# A nanobody against a DUF3168 domain-containing protein

Our starting design is a nanobody that lies across the strands of a DUF3168 domain-containing protein, using all three CDR loops and part of its framework.

The nanobody's sequence: EVQLVESGGGLVQAGGSLRLSCVASGITLKHRINAWYRQPPGNERDWVATIEGELKLYADSVKGRFTVSRDNAKNTLYLQMNSLEPEDTATYYCWDLRTDIWGQGTLVTVSS

The target's sequence: MDPQQEIFTELRARLLRLFPNSVYDGALPDASTPYPFLYLGESTADDDANKSAVFGEVTQSVHVWMADVKKRGTLSSMMLDVKKVARAINRTKNFQWQVSGIHQTILPDKTTKTPLLHGVVEMTFSFS

Modelled complex:
Amino acid sequence: MDPQQEIFTELRARLLRLFPNSVYDGALPDASTPYPFLYLGESTADDDANKSAVFGEVTQSVHVWMADVKKRGTLSSMMLDVKKVARAINRTKNFQWQVSGIHQTILPDKTTKTPLLHGVVEMTFSFS
Amino acid sequence: EVQLVESGGGLVQAGGSLRLSCVASGITLKHRINAWYRQPPGNERDWVATIEGELKLYADSVKGRFTVSRDNAKNTLYLQMNSLEPEDTATYYCWDLRTDIWGQGTLVTVSS
């Protein structure tokens, strides 16, 4: 009953339903991987005893890559979908969940021969 | 107070190398998403590199020449810059995603 594993598995499953065959974790996928794709980055867990309902937090990043810099609106829409998916996770087998923080950025590379857009969404999930 | 302080900039000939440092205080860099950006004179701030754990990402313009790294014991972010070109001339900034805090910047000038 590892809360870090439960939220990771649930988030991954929901993202795969929305973005079939396009969600990766562990090692970064190889250069031949079709764009767009999502990558679940580092996950960290902090267990915290507090005087109320929250038992801890899990921070999980989701990276989104697009091969076309002219598709910034599309990237923004995908990042919004990631956030909507995360906010919809209220319960896993052993825990209740709430998103308690989101940080995001878009990393354009204007000087490249193979222009890419790279979105990062870092989400903090509180569990009880 | 959270601070990021860059150092290691300077004047270097094309083809040369520099290592930039970004020392953090008020936060622990381990497990964070940190990045280097640069602002060429008269231009907008451009993304250079990002580090998250073992994940290291680079703008195409610097791939193979620059390496981002982090020494968690020293709470310091690094950018090793090799094979420098005049187009790399910029003020380099480090950044922390979670706090949205930027360093003050360190100037790198690459002469031909």

All structures and binding outcomes here are computed predictions, not measurements. Numbering runs sequentially along each chain, without an antibody numbering scheme.

In the binder's CDR1, His31 hydrogen-bonds to target Glu42. In CDR2, Glu52 hydrogen-bonds to the target's Ser61, His63 and Glu42 backbone, while the binder's Leu55 and Leu57 supply nonpolar contacts. In CDR3, Leu97 covers part of a target strand and Arg98 forms a salt bridge with target Glu122. Every mutation is in the binder, and we compare each mutant with the working design, the best so far.

## CDR2 and CDR1 against the strands

Thr50 just grazes target Leu107. Is Thr50→Arg harmful or helpful? Harmful, according to the prediction. The mutant has no reliable placement on the target, so we can only infer that a long, charged side chain is a poor neighbour for that leucine.

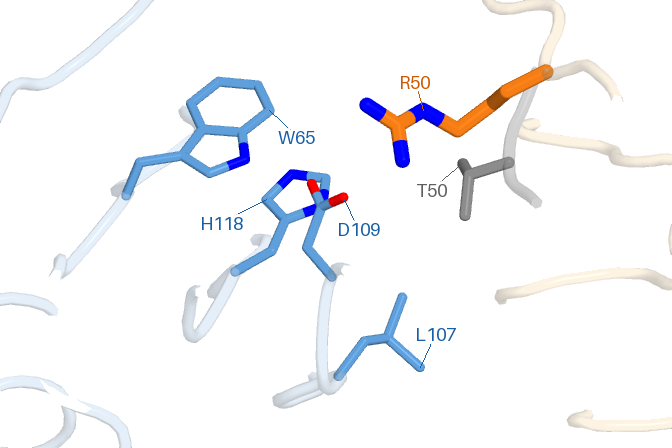
Thr50→Arg near target Trp65, Leu107, Asp109 and His118, with the old side chain gray, the new one orange and target residues blue. These views use one predicted model apiece and draw its polar contacts as dashes; the discussion ignores those that don't recur across predictions.

Ile33 rests against target Glu122. Does Ile33→Glu raise, lower or preserve binding? It lowers predicted binding, and leaves the binder's position uncertain. Losing a hydrophobic side chain probably costs something, and bringing two acids together may add to the cost.

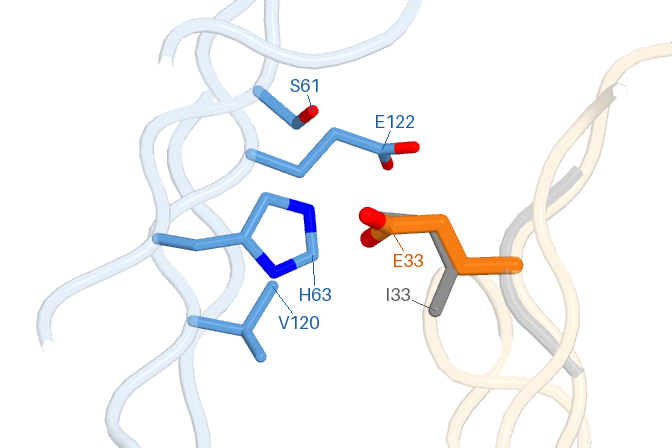
Ile33→Glu, overlaid on the earlier design's pose, with target Ser61, His63, Val120 and Glu122.

Leu57 leans on target Trp65. Would you call Leu57→Arg affinity-enhancing, affinity-reducing or neutral? Affinity-reducing, as modelled, with no dependable complex to inspect. A compact hydrocarbon presumably fits beside this aromatic ring better than a long, charged chain does. We still hold the starting design.

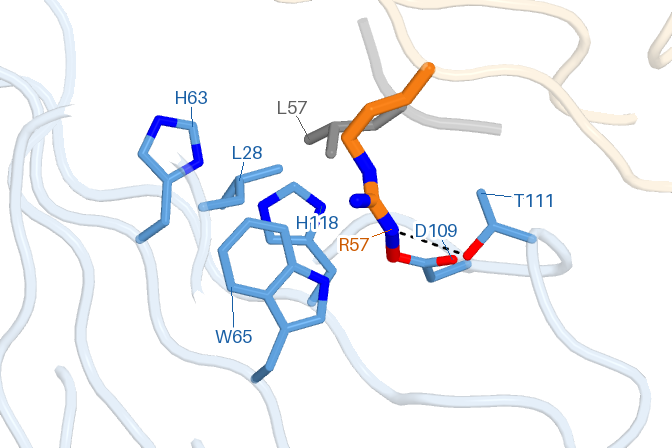
Leu57→Arg among target Leu28, His63, Trp65, Asp109, Thr111 and His118.

## CDR3 and the far end of CDR2

Ala59 brushes target Asp109, Leu97 lies along target His103, Gln104 and Thr105, and Asp100 has no lasting contact. Do Ala59→Tyr, Leu97→Phe and Asp100→Ser together bring stronger binding? Yes, stronger binding is predicted, and all three enter the working design.

Tyr59 meets target Lys110. Phe97 keeps leucine's partners and adds target Val120 and Glu122, while Ser100 has no steady partner. Elsewhere, binder Trp47 reaches target Lys110 and Thr111, and binder Asp60 gains a backbone-to-backbone hydrogen bond with that lysine. Two close approaches between like charges disappear, as does the hydrogen bond from binder Gly53 to target Glu42. Broader aromatic contact may explain the gain, but we cannot credit any one mutation.

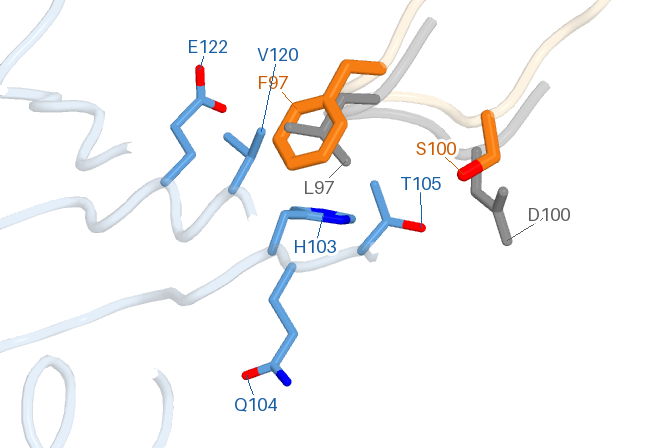
Leu97→Phe and Asp100→Ser with target His103, Gln104, Thr105, Val120 and Glu122.

Tyr58 only skims target Lys110 and Thr111. Does Tyr58→Pro help or hurt? It hurts predicted binding. Pro58 settles against target Thr111, but the binder's Trp47, Tyr59 and Asp60 all lose their hold on target Lys110. Proline restricts the backbone and may pull those residues out of line.

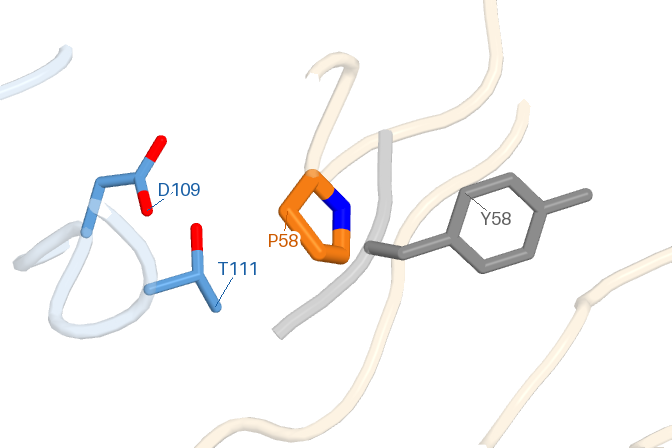
Tyr58→Pro beside target Asp109 and Thr111.

Arg98 pairs its positive charge with target Glu122. Is Arg98→Leu harmful or helpful? Very harmful, the model suggests, and no convincing complex emerges. Leucine cannot form a salt bridge, which is the likeliest explanation.

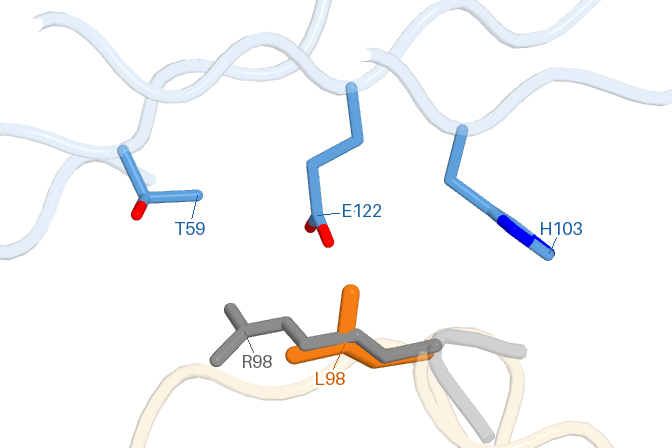
Arg98→Leu with target Thr59, His103 and Glu122.

## The middle of the binding face

Leu57 now sits against target Trp65 and Thr111. Does Leu57→Tyr raise, lower or preserve binding? It sharply lowers predicted binding, and the new contacts cannot be read with confidence. Pairing two aromatic rings sounds attractive, but tyrosine, like arginine, may be too large and polar for this spot.

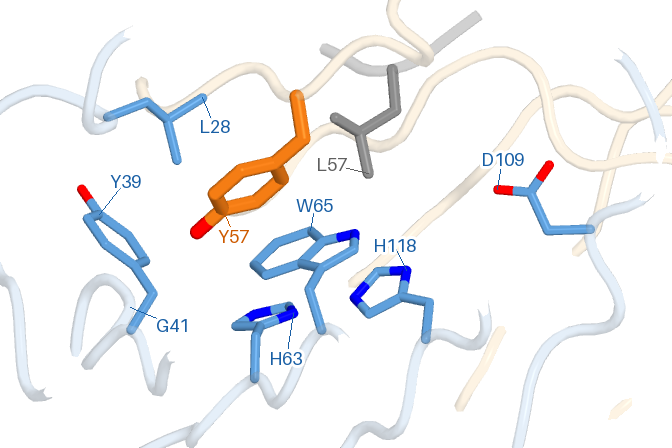
Leu57→Tyr among target Leu28, Tyr39, His63, Trp65 and His118.

Ile33 now makes only light contact with target Ser61, His63 and Val120. Is Ile33→Arg affinity-enhancing, affinity-reducing or neutral? Strongly affinity-reducing in the prediction, with no trustworthy bound arrangement. Both charges have now fared badly here, suggesting a need for something nonpolar.

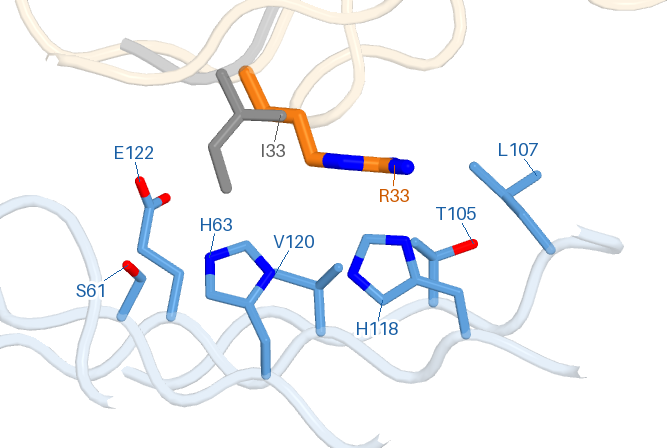
Ile33→Arg near target Ser61, His63, His118, Val120 and Glu122.

Take the same isoleucine, with the same light contacts. Does Ile33→Thr bring stronger binding than the working design has? No, predicted binding weakens greatly, and the binder's placement is unresolved. Threonine is uncharged and branches as isoleucine does, but it is smaller and polar. Hydrophobic bulk seems to matter here, perhaps partly by supporting the binder's own loops.

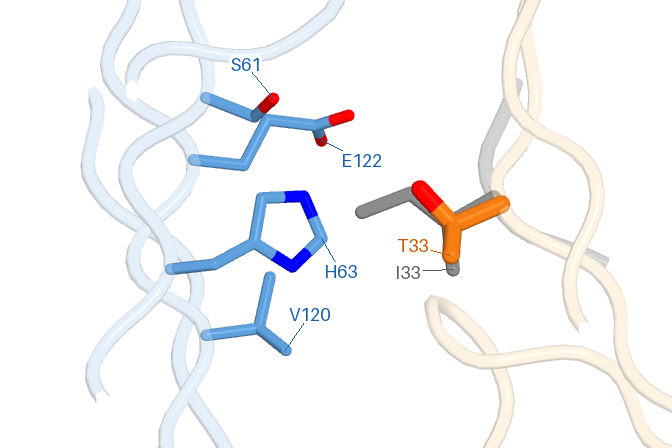
Ile33→Thr with target Ser61, His63, Val120 and Glu122.

## Across CDR2 and CDR3

Gly53 grazes target Glu42, and Leu57 meets target Trp65 and Thr111. Phe97 spans target His103, Gln104, Thr105, Val120 and Glu122. Does combining Gly53→Ser, Leu57→Pro and Phe97→Trp help or hurt? It hurts badly in the model, which offers no credible complex. Losing glycine and adding proline could distort CDR2, and tryptophan could crowd CDR3, but this mutant cannot separate those effects.

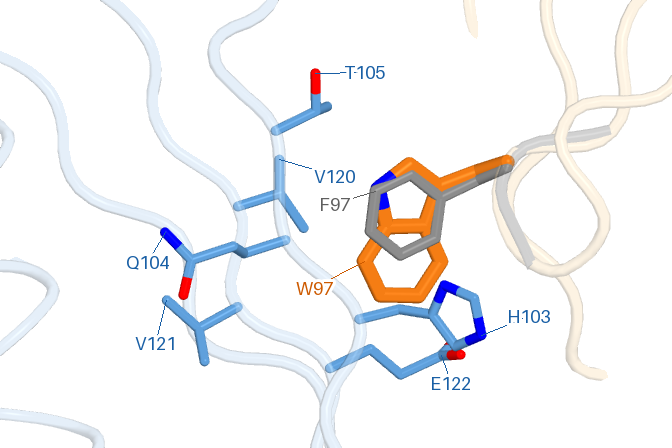
Phe97→Trp, overlaid on the earlier design's pose, with target His103, Gln104, Thr105, Val120 and Glu122.

Glu54 has only a glancing contact with target Glu42. Is Glu54→Lys harmful or helpful? Very helpful, by prediction, and Lys54 joins the working design. The lysine scarcely reaches target Glu42 either, though elsewhere binder Tyr37 comes against target Pro108. These contacts do little to explain so large a gain. Reversing the charge near an acidic residue may turn repulsion into attraction, which needs no close packing.

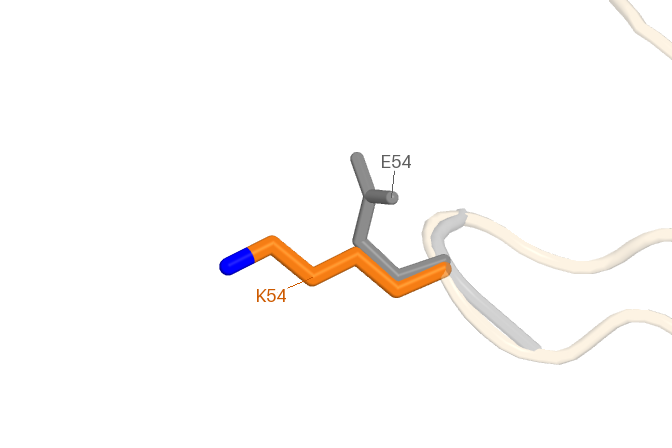
Glu54→Lys, with no target residue close enough to be drawn.

Leu57 still lies against target Trp65 and Thr111. Phe97 covers its patch and hydrogen-bonds through its backbone to target His103, which binder Ser100 brushes. How would you classify Leu57→Lys, Phe97→Tyr and Ser100→Asn together: enhancing, reducing or neutral? Computed affinity is greatly reduced, and no reliable binding geometry appears. Adding a charge and a hydroxyl at two nonpolar positions is a plausible cause, though we cannot apportion the blame.

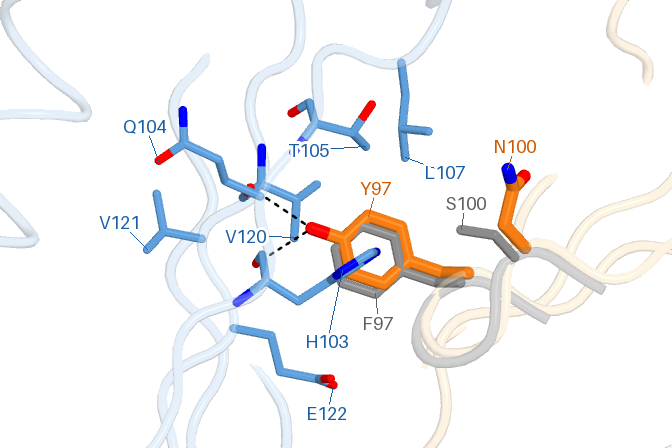
Phe97→Tyr and Ser100→Asn near target His103, Gln104, Thr105, Val120 and Glu122.

Leu55 touches target Leu28, Leu57 touches target Trp65 and Thr111, and Tyr58 skims target Lys110 and Thr111. Do Leu55→Phe, Leu57→Ile and Tyr58→Thr bring stronger binding? No, it is predicted to be much weaker. Phe55 keeps target Leu28 and Thr58 just reaches target Thr111. Ile57 keeps that threonine but loses target Trp65. Leucine's particular shape may therefore matter, although the other two mutations could also contribute.

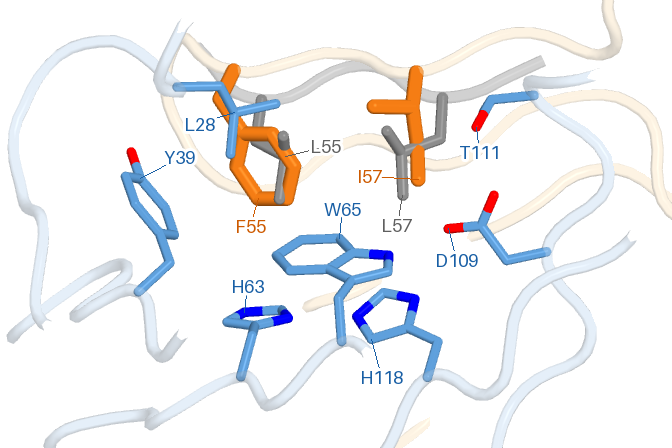
Leu57→Ile and Leu55→Phe among target Leu28, Tyr39, His63, Trp65 and Thr111.

Return to Phe97, spread over target His103, Gln104, Thr105, Val120 and Glu122. Does Phe97→Trp alone raise, lower or preserve binding? It lowers modelled binding a great deal. Tryptophan covers the same residues but lacks the backbone hydrogen bond to target His103. Binder Leu55 gains target His63, while binder Tyr37 and Trp47 lose target Pro108 and Asp109, respectively. The larger ring may shift how the whole nanobody sits.

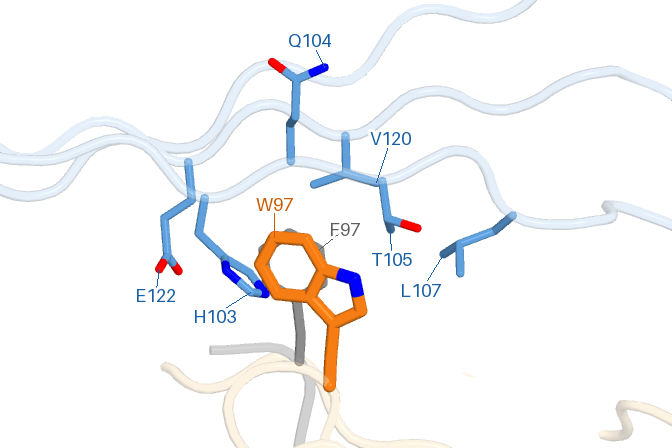
Phe97→Trp with target His103, Gln104, Thr105, Leu107, Val120 and Glu122.

Glu52 hydrogen-bonds to the target's Ser61, His63 and Glu42 backbone. Tyr59 rests on target Lys110, and Arg98 pairs with target Glu122. Is the combination of Glu52→Lys, Tyr59→Ala and Arg98→Leu affinity-enhancing, affinity-reducing or neutral? Severely affinity-reducing, as computed, with no well-defined complex. Arg98→Leu was very costly alone, so it could suffice. Lysine also cannot accept hydrogen bonds as glutamate does, so the reversal that suits position 54 need not suit position 52.

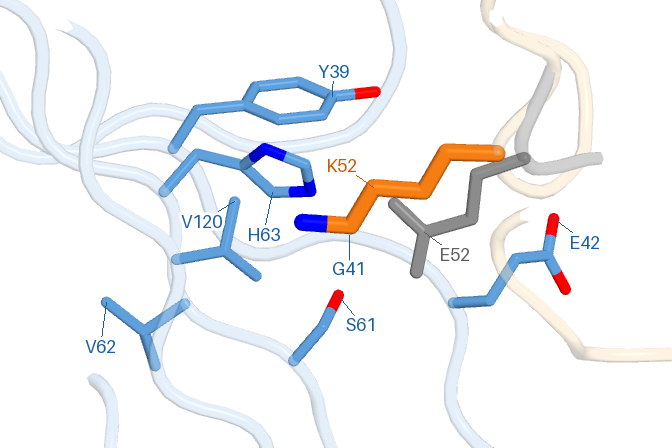
Glu52→Lys, overlaid on the earlier design's pose, with target Gly41, Glu42, Ser61 and His63.

## Side chains facing the target's strands

Thr50 has no steady target contact in the working design. Does Thr50→Met bring stronger binding? Yes, much stronger binding is predicted, and we carry Met50 forward. It lightly touches target Leu107 and His118. Binder Asp46 gains a salt bridge with target Lys110, and binder Trp47 and Tyr59 gain hydrogen bonds to the backbone of target Pro108. In exchange, binder Tyr37 and Trp47 stop packing against that proline, and Trp47 leaves the lysine.

Methionine is flexible and nonpolar, so it may fill space without the charge that arginine brought. Its own contacts are slight, and much of the gain may come from the rearrangement around it.

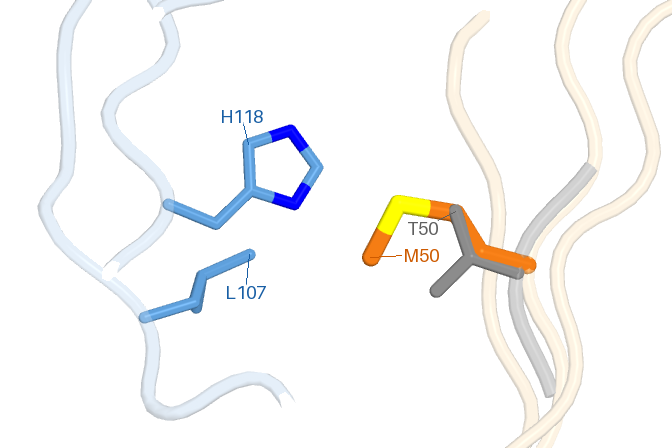
Thr50→Met beside target Leu107 and His118.

Phe97 retains its broad patch and its backbone hydrogen bond to target His103. Does Phe97→Ile help or hurt? It greatly hurts predicted binding. Ile97 reaches only target Val120, and binder Ser100 loses a hydrogen bond to target His103. New backbone hydrogen bonds from binder Gly53 to target Glu42 and from binder Arg98 to target His103 do not compensate. Hydrophobicity alone seems insufficient: phenylalanine apparently offers the reach that isoleucine lacks, without tryptophan's bulk.

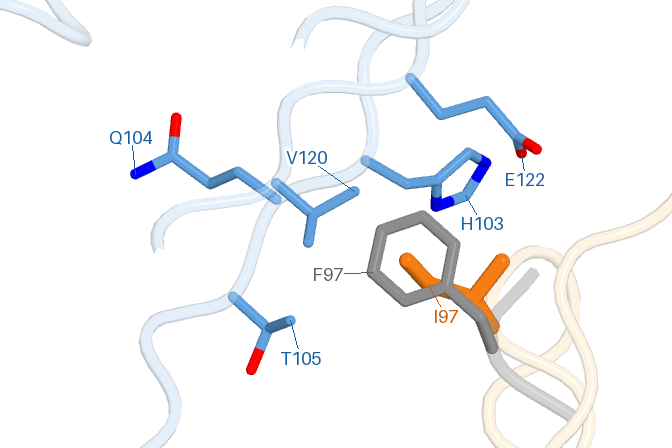
Phe97→Ile with target His103, Gln104, Thr105, Val120 and Glu122.

## The whole interface

The best design overall is: EVQLVESGGGLVQAGGSLRLSCVASGITLKHRINAWYRQPPGNERDWVAMIEGKLKLYYDSVKGRFTVSRDNAKNTLYLQMNSLEPEDTATYYCWDFRTSIWGQGTLVTVSS

It carries Thr50→Met, Glu54→Lys, Ala59→Tyr, Leu97→Phe and Asp100→Ser. It is predicted to bind far better than the starting design, and its interface is modelled with confidence.

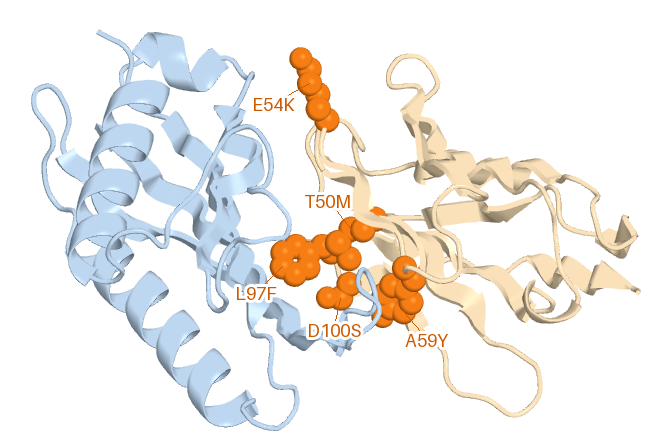
The whole final complex, with the target pale blue, the binder pale orange and the side chains that differ from the start as orange spheres.

So what does this target want from a binder? Over its strands, the predictions favor nonpolar side chains of particular sizes: phenylalanine at binder position 97, leucine at 57 against target Trp65, isoleucine at 33 and methionine at 50. The last two matter despite having little direct contact.

They also favor positive charge near the target's acids, with Arg98 at target Glu122 and Lys54 in the vicinity of target Glu42. The favored design keeps the hydrogen bonds of binder His31 and Glu52, and adds one from Ser100 to target His103. It holds the target's stretch from Pro108 to Lys113 through binder Asp46, Trp47, Tyr59, Asp60 and Lys63, though none of these is tested alone.

The predictions disfavor charged or polar residues at binder position 33, arginine at 50, arginine or tyrosine at 57, proline at 58, tryptophan or isoleucine at 97, and giving up the salt bridge at 98.